Our target is a leucine-rich repeat domain-containing protein from Halodesulfovibrio, or possibly one domain of it. Its site offers two strand edges and a partly hydrophobic helical surface, and our binder is a 63-residue minibinder.

Here is the target: MQYDKTIRFGVDNFIMLDRIVQYDDKTLTAEKKFINAPAYLALEAMAQTGGLHFRKCMNFSRHAFLLSIQQSPLLRAAAFSGCATTTVVQTALTDSTAAYDISFTCEEIALEGSFLFGSTEFGAQFSKDSLTTHYRELFQWLQNA

And here is the starting design: MYKFRARVLVIKASGEKIERTYTFESDDDPARDGSAAFLYVLKQLAKEFFGEDVDLLYKVEPL

The two are predicted to dock like this:
């Protein structure tokens, strides 16, 4: 059975945070307004928020990427609208990984999950300075929103 | 143009393990937050495993 599918992207960054409400070395709370959004966007918002906190912990010096999600129910597809709050709490940190308990709440949707992120050095194809600058500026912009 | 592969291991409550693999071409570096790859994968998993409680292992690698 064919499991591979080639998908061509031409998309800009898709930001699932409108503002950072609260931040410290172990936690981050963010808000975003959603309009008729599919429920799986809540999972994306949770992942982006945890990844952003992890990037900040590393002073934006490394690439961060999702490794796993443990959450129930994961795959409900109901549409939702409203002002959502995502809260991440770092539960473990190593040299190259971080674990988070993440909650997402919006009127009809309440999700919780355990997320694991990895990190690695930036690759030779992209300047470390460019990506570091991008995420640092994004974080600052979200703090001042 | 970037080419990369996403591998997903879906672990059902029964303990059954199901692997899915997706190959992507993108103008954007997949190292950036909000990669369309994860969003696409979530959309596919929502269709296939609708209403199920599952755990996910997710790995993206360059081709």
């Amino acid at each position: 059975m064919q499991y591979d599918k080639t998908i061509r992207f031409g998309v800009d960054n898709f930001i699932m945070l409108d503002r950072i409400v609260q931040y410290d070395d172990k936690t981050l709370t963010a808000e975003k307004k959603f309009i008729n959004a599919p429920a799986y966007l809540a999972l994306e918002a949770m992942a982006q928020t945890g990844g952003l906190h992890f990037r900040k912990c590393m002073n934006f010096s490394r690439h961060a990427f999702l490794l796993s999600i443990q959450q129930s129910p994961l795959l409900r597809a109901a549409a939702f609208s409203g002002c959502a709050t995502t809260t991440v709490v770092q539960t473990a940190l190593t040299d190259s990984t971080a674990a988070y308990d993440i909650s997402f709440t919006c009127e009809e949707i309440a999700l919780e999950g355990s997320f694991l992120f990895g990190s690695t050095e930036f690759g030779a194809q992209f300047s470390k300075d460019s990506l570091t600058t991008h995420y640092r500026e994004l974080f600052q912009w979200l703090q001042n929103a | 143009m970037y080419k990369f592969r996403a591998r997903v291991l879906v672990i059902k409550a029964s303990g059954e393990k199901i692997e899915r693999t997706y190959t992507f071409e993108s103008d954007d570096d997949p190292a950036r937050d909000g990669s369309a790859a994860f969003l696409y994968v979530l959309k596919q998993l929502a269709k296939e495993f609708f209403g199920e409680d599952v755990d996910l292992l997710y790995k993206v690698e360059p081709l």

Every structure and outcome you'll meet is computed; none is measured. At the start, the binder's second strand pairs with target K5 and I7, its third strand pairs with target L67 and I69, and its helix lies against the target helix carrying Y40. Each variant builds on the running best and is judged against it.

## Variant 1: L39E, D53N

The L39E, D53N variant is predicted to form a looser complex than the starting design, so we set it aside. L39, on the binder's helix, rests against target F14 and Y40, while third-strand D53 meets target P73. The variant has no reliable pose. A charge among aromatic rings is a plausible cost, but we can't separate the two mutations.

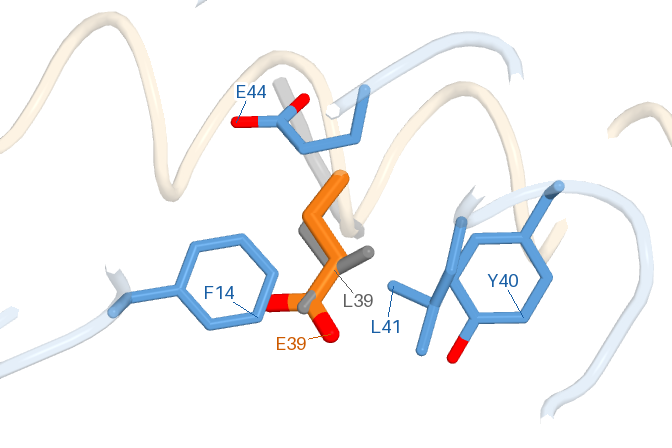
L39E, with the old side chain gray, the new one orange, and target F14, Y40, L41 and E44 blue. Dashes in these pictures mark polar contacts in a single prediction; only those that persist from model to model count as bonds in the text.

## Variant 2: D27L, R32E, L56E

With D27L, R32E and L56E, predicted affinity sinks far below the running best. In the binder's loop, D27 has no steady partner and R32 touches target L131. Third-strand L56 both hydrogen-bonds to and leans on target I69. Afterwards the binder can't be placed with confidence. Either new glutamate could be unwelcome beside a hydrophobic partner.

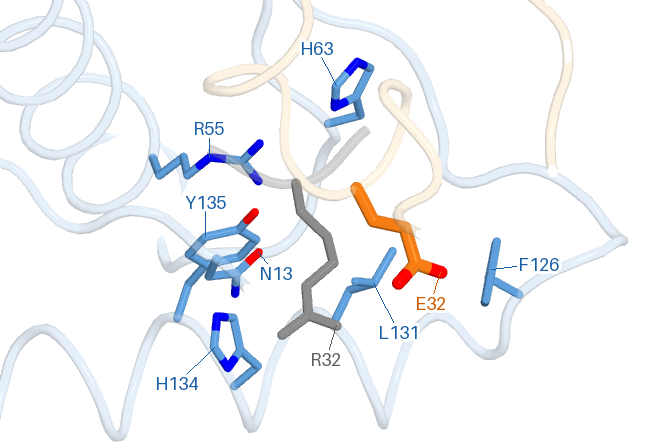
R32E, with the variant laid onto the earlier pose, near target F126, L131 and Y135.

## Variant 3: E25V

Under E25V, interaction with the target is expected to be about the same, so we keep glutamate. On the binder's second strand, E25 pairs with the backbone of target I7 and forms a salt bridge with target R8. Valine holds no steady contact, which suggests those interactions bring little net benefit here.

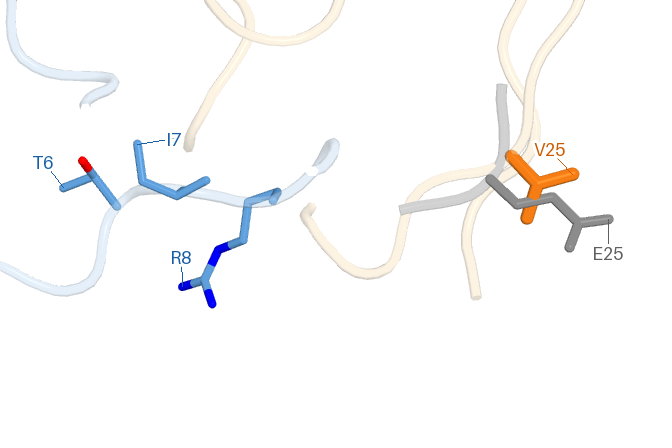
E25V beside target T6, I7 and R8.

## Variant 4: T21I, R32F

In the prediction, T21I and R32F leave the binder holding on about as tightly, and neither is kept. Second-strand position 21, previously without a steady partner, now grazes target Q2 through K5. Binder position 32 loses target L131, the pose shifts, and binder D55 leaves target Q70. Small gains and losses may cancel.

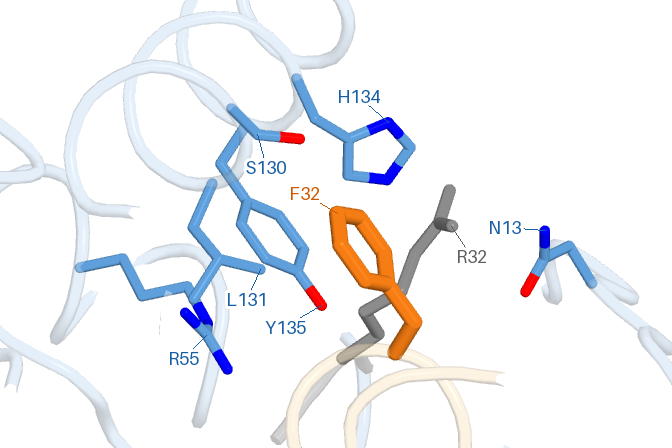
R32F near target S130, L131, H134 and Y135.

## Variant 5: A46I

Given A46I, computed binding drops, and alanine stays. This residue of the binder's helix sits against target Y40, and with isoleucine no dependable pose emerges. There is probably too little room for a bulky, branched side chain.

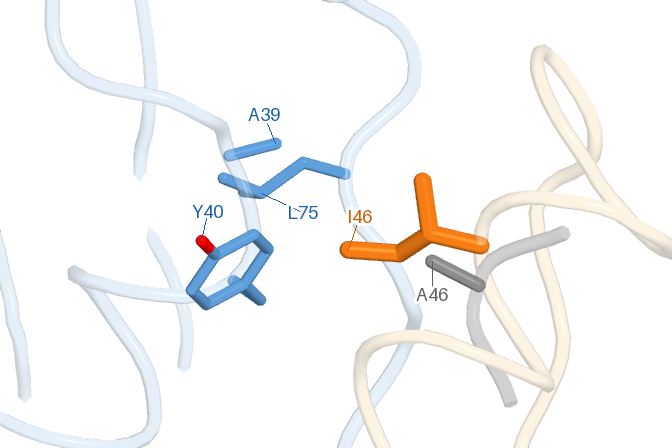
A46I beside target A39, Y40 and L75.

## Variant 6: L39V

The modelled complex with L39V is tighter, giving us a new running best. Valine keeps leucine's contacts with target F14 and Y40 and adds target L41 and E44, while binder S35 gains a hydrogen bond to that same E44. Perhaps a shorter hydrophobic side chain lets the helices settle closer.

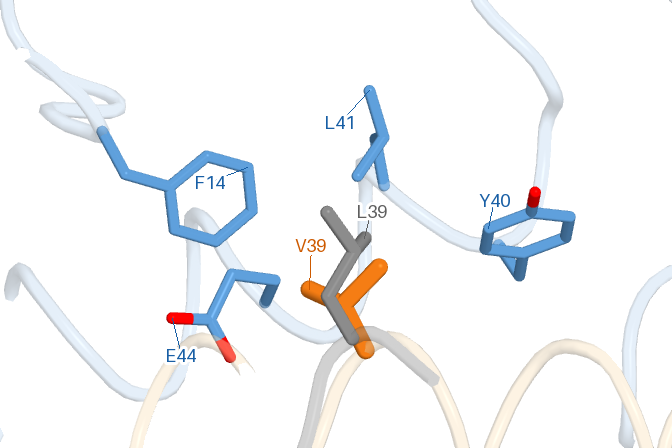
L39V among target F14, Y40, L41 and E44.

## Variant 7: S26Q, D28L, V39S

The S26Q, D28L, V39S variant's predicted affinity falls far below the running best, so we discard it. Binder S26, ending the second strand, only brushes target F9, and loop residue D28 brushes target F9 and G10. No convincing pose remains afterwards. The natural suspect, though it isn't tested alone, is V39S, which puts a small polar group into a largely hydrophobic patch.

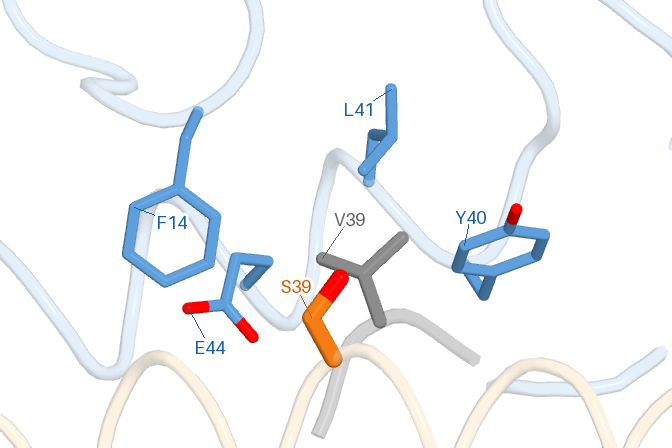
V39S with target F14, Y40, L41 and E44.

## Variant 8: T23L, S26T, V39L

Under T23L, S26T and V39L, interaction is predicted to be favoured, and all three go forward. On the binder's second strand, L23 keeps the backbone bond to target K5, adds one to I7, and lies against target Y3 and T6. Binder T26 now rests on target F9 and hydrogen-bonds to its backbone. The restored L39 meets target Y40, L41 and E44, though binder S35 loses its hydrogen bond. Since valine beat leucine on its own, the strand mutations probably supply the gain.

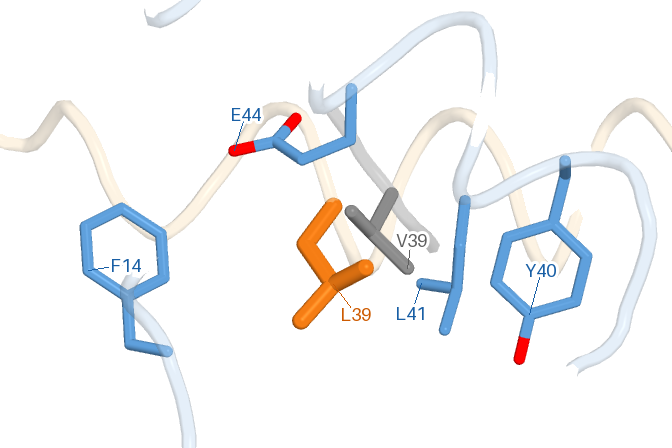
V39L against target F14, Y40, L41 and E44.

## Variant 9: D55N, L56A

D55N with L56A is expected to leave the binder holding far less tightly, so neither stays. These third-strand neighbours contact target Q70 and I69 respectively, and the variant can't be positioned reliably. Alanine can still make backbone bonds, so lost hydrophobic bulk or a weaker strand may matter, though D55N could contribute.

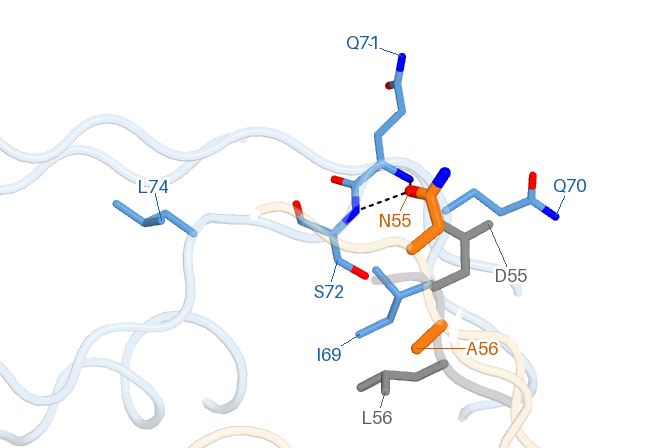
L56A and D55N beside target I69, Q70, Q71, S72 and L74.

## Variant 10: F38Y, L39F

Given F38Y and L39F, modelled binding drops sharply, and the running best stands. On the binder's helix, F38 nestles among target A47, L66 and I69; tyrosine touches target F65 and L66 instead. Binder F39 keeps leucine's neighbours and adds target F14, but binder L42 loses target Y40. Two enlarged side chains in a row may crowd the helix.

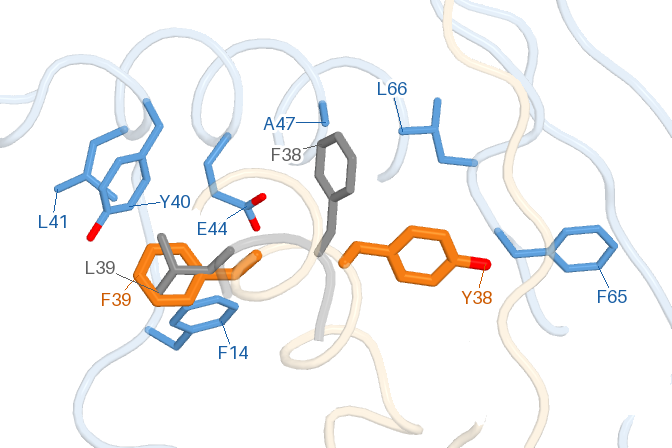
L39F and F38Y with target F14, Y40, A47, F65 and L66.

## Variant 11: E25W, L63V

The complex with E25W and L63V is predicted to be far looser, and we drop both. Tryptophan keeps the backbone bond to target I7 but loses target R8 and F9. At the binder's tail, valine gives up a faint touch on target Y3. The pose shifts, and binder R5 and R20 lose the target's N-terminus. Since valine was tolerated at 25, tryptophan's bulk seems a likelier culprit than the missing charge.

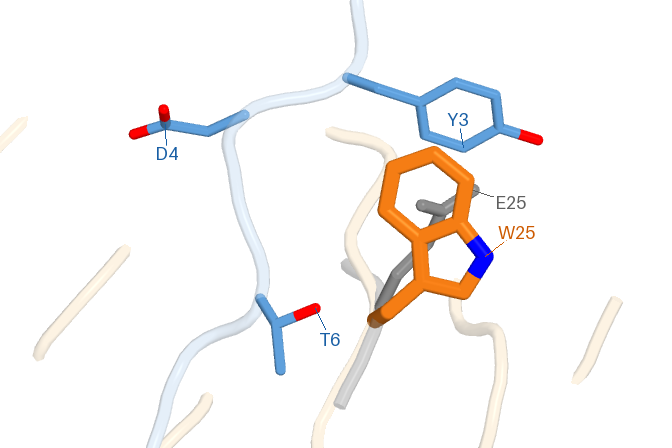
E25W, with the old binder laid onto the new pose, near target Y3, D4 and T6.

## Variant 12: F24M, P30E

The F24M, P30E variant's computed affinity rises, making it the running best. On the binder's second strand, methionine covers target I7 and F9 as phenylalanine did. Loop position 30 trades a glancing contact with target H134 for a firmer one with target V11. Binder F4 and Y22 also reach target F9 and I7 respectively. Flexible methionine or a loop freed from proline might improve the fit; we can't say which.

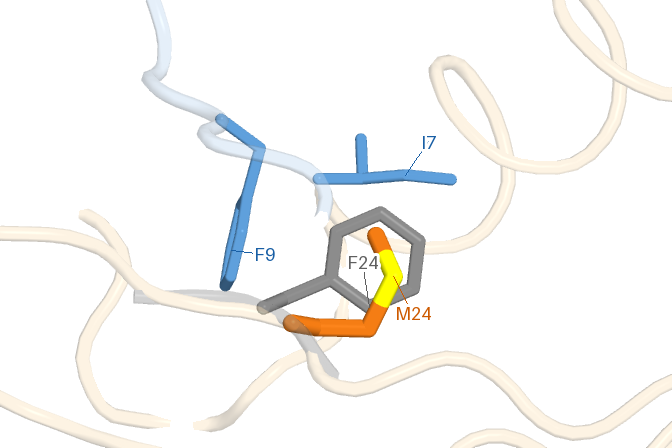
F24M against target I7 and F9.

## Variant 13: L23H, F50L, Y58F

Under L23H, F50L and Y58F, interaction is predicted to be disfavoured, so none is retained. Histidine keeps only the backbone bond to target I7, and nearby binder R20 and T21 lose contacts with target D4. Loop position 50 moves from target R76 to A77. Third-strand F58 actually broadens its contact, spanning target L66 through I69, so fraying of the second-strand pairing is the likelier explanation.

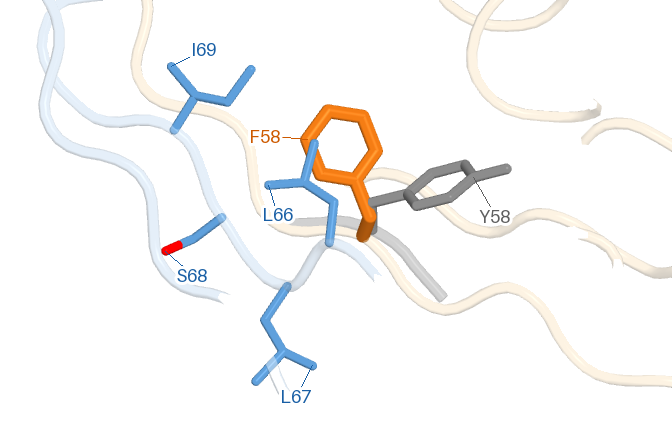
Y58F along target L66, L67, S68 and I69.

## Variant 14: F38L

F38L is expected to leave the binder attached about as tightly, so phenylalanine stays. Leucine retains target L66 but loses A47 and I69, while binder L56 picks up target L74. Apparently a ring isn't essential here.

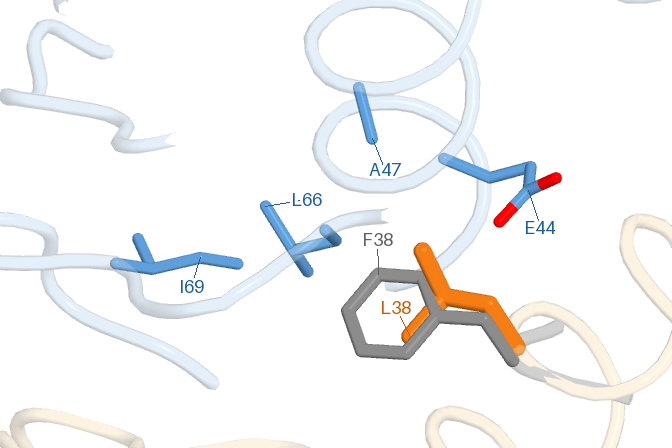
F38L near target E44, A47, L66 and I69.

## Variant 15: L56I, Y58M

Given L56I and Y58M, predicted binding falls steeply, and we keep neither. Both third-strand positions preserve their backbone bonds, to target I69 and L67. Methionine loses tyrosine's contact with target L66, and the binder's own Y40 loses a hydrogen bond to target G10. Side-chain shape may matter, but these modest changes don't explain so large a fall.

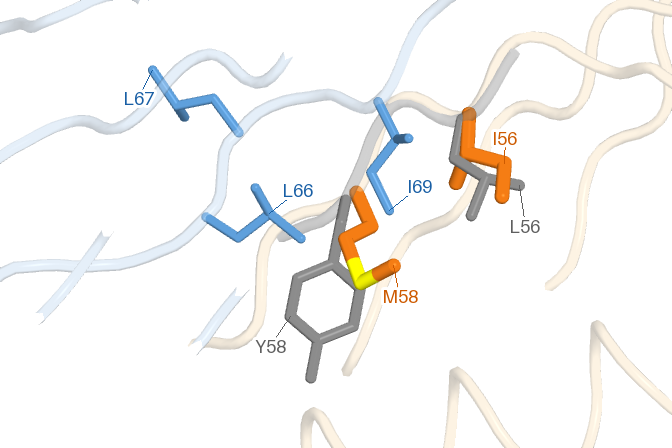
L56I and Y58M beside target L66, L67 and I69.

## Variant 16: E30L, F38Y, F50Y

The modelled complex with E30L, F38Y and F50Y is about as tight as the running best, which stays. Binder positions 30 and 50 keep their partners, target V11 and R76. Binder Y38 loses target A47 and I69 but still touches L66 and now hydrogen-bonds to its backbone. Think back to variant 10: tyrosine seems tolerable here, which points to L39F, or that combination, for the earlier loss.

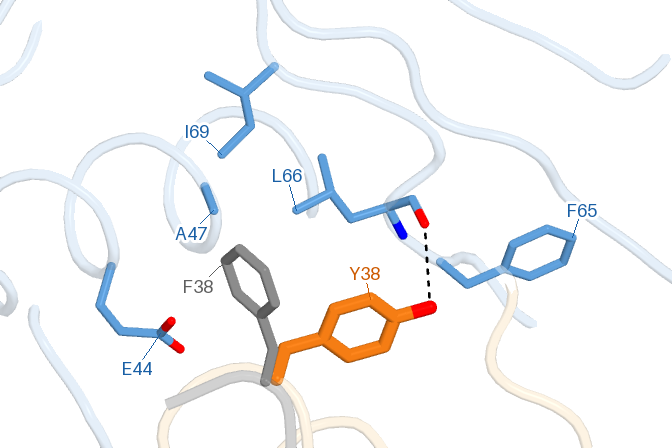
F38Y among target E44, A47, F65, L66 and I69.

## Variant 17: T21I, G51N

With T21I and G51N, predicted affinity stays roughly level, and neither is adopted. Isoleucine keeps threonine's contacts with target Y3 and D4 and adds target M1. Third-strand N51, like glycine, only skims target L75 and R76. The hydrogen bonds at binder position 21 use its backbone, which may be why the swap matters little.

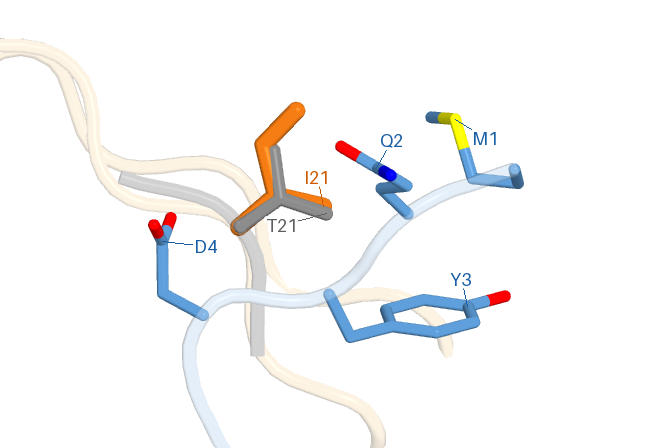
T21I beside target M1, Q2, Y3 and D4.

## What this target wants

The overall best is variant 12, which carries T23L, F24M, S26T and P30E and is predicted to bind far better than the start.

Here is its sequence: MYKFRARVLVIKASGEKIERTYLMETDDDEARDGSAAFLYVLKQLAKEFFGEDVDLLYKVEPL

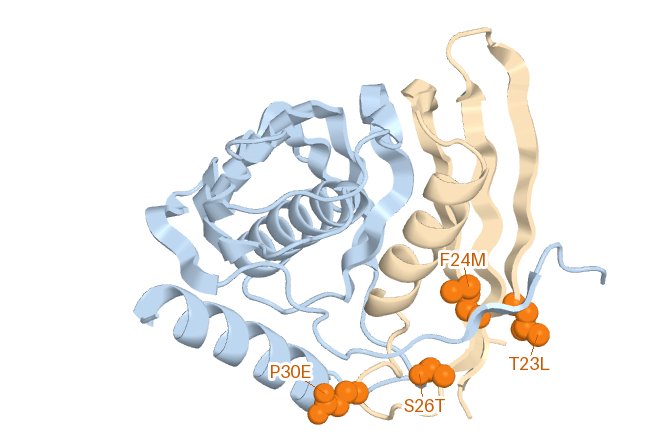
The whole final complex, with the target pale blue, the binder pale orange, and side chains that differ from the start as orange spheres.

So what do the predictions favour? First, extended backbone pairing with the target's N-terminal strand, with hydrophobic cover for target Y3, I7 and F9. The best combination has leucine at binder position 23, methionine at 24 and threonine at 26, with glutamate or leucine at loop position 30, though none is tested alone.

Second, they favour a snug binder helix: alanine at 46 against target Y40, phenylalanine or leucine at 38 against target L66, and a moderate aliphatic side chain at 39, where valine wins the only direct comparison with leucine. Third, they favour keeping binder L56 and Y58 paired with target I69 and L67.

They argue against extra bulk at binder position 46. Less certainly, because those mutations come in groups, they also argue against charged, polar or aromatic residues at 39, histidine at 23, tryptophan at 25, and replacing the leucine at 56.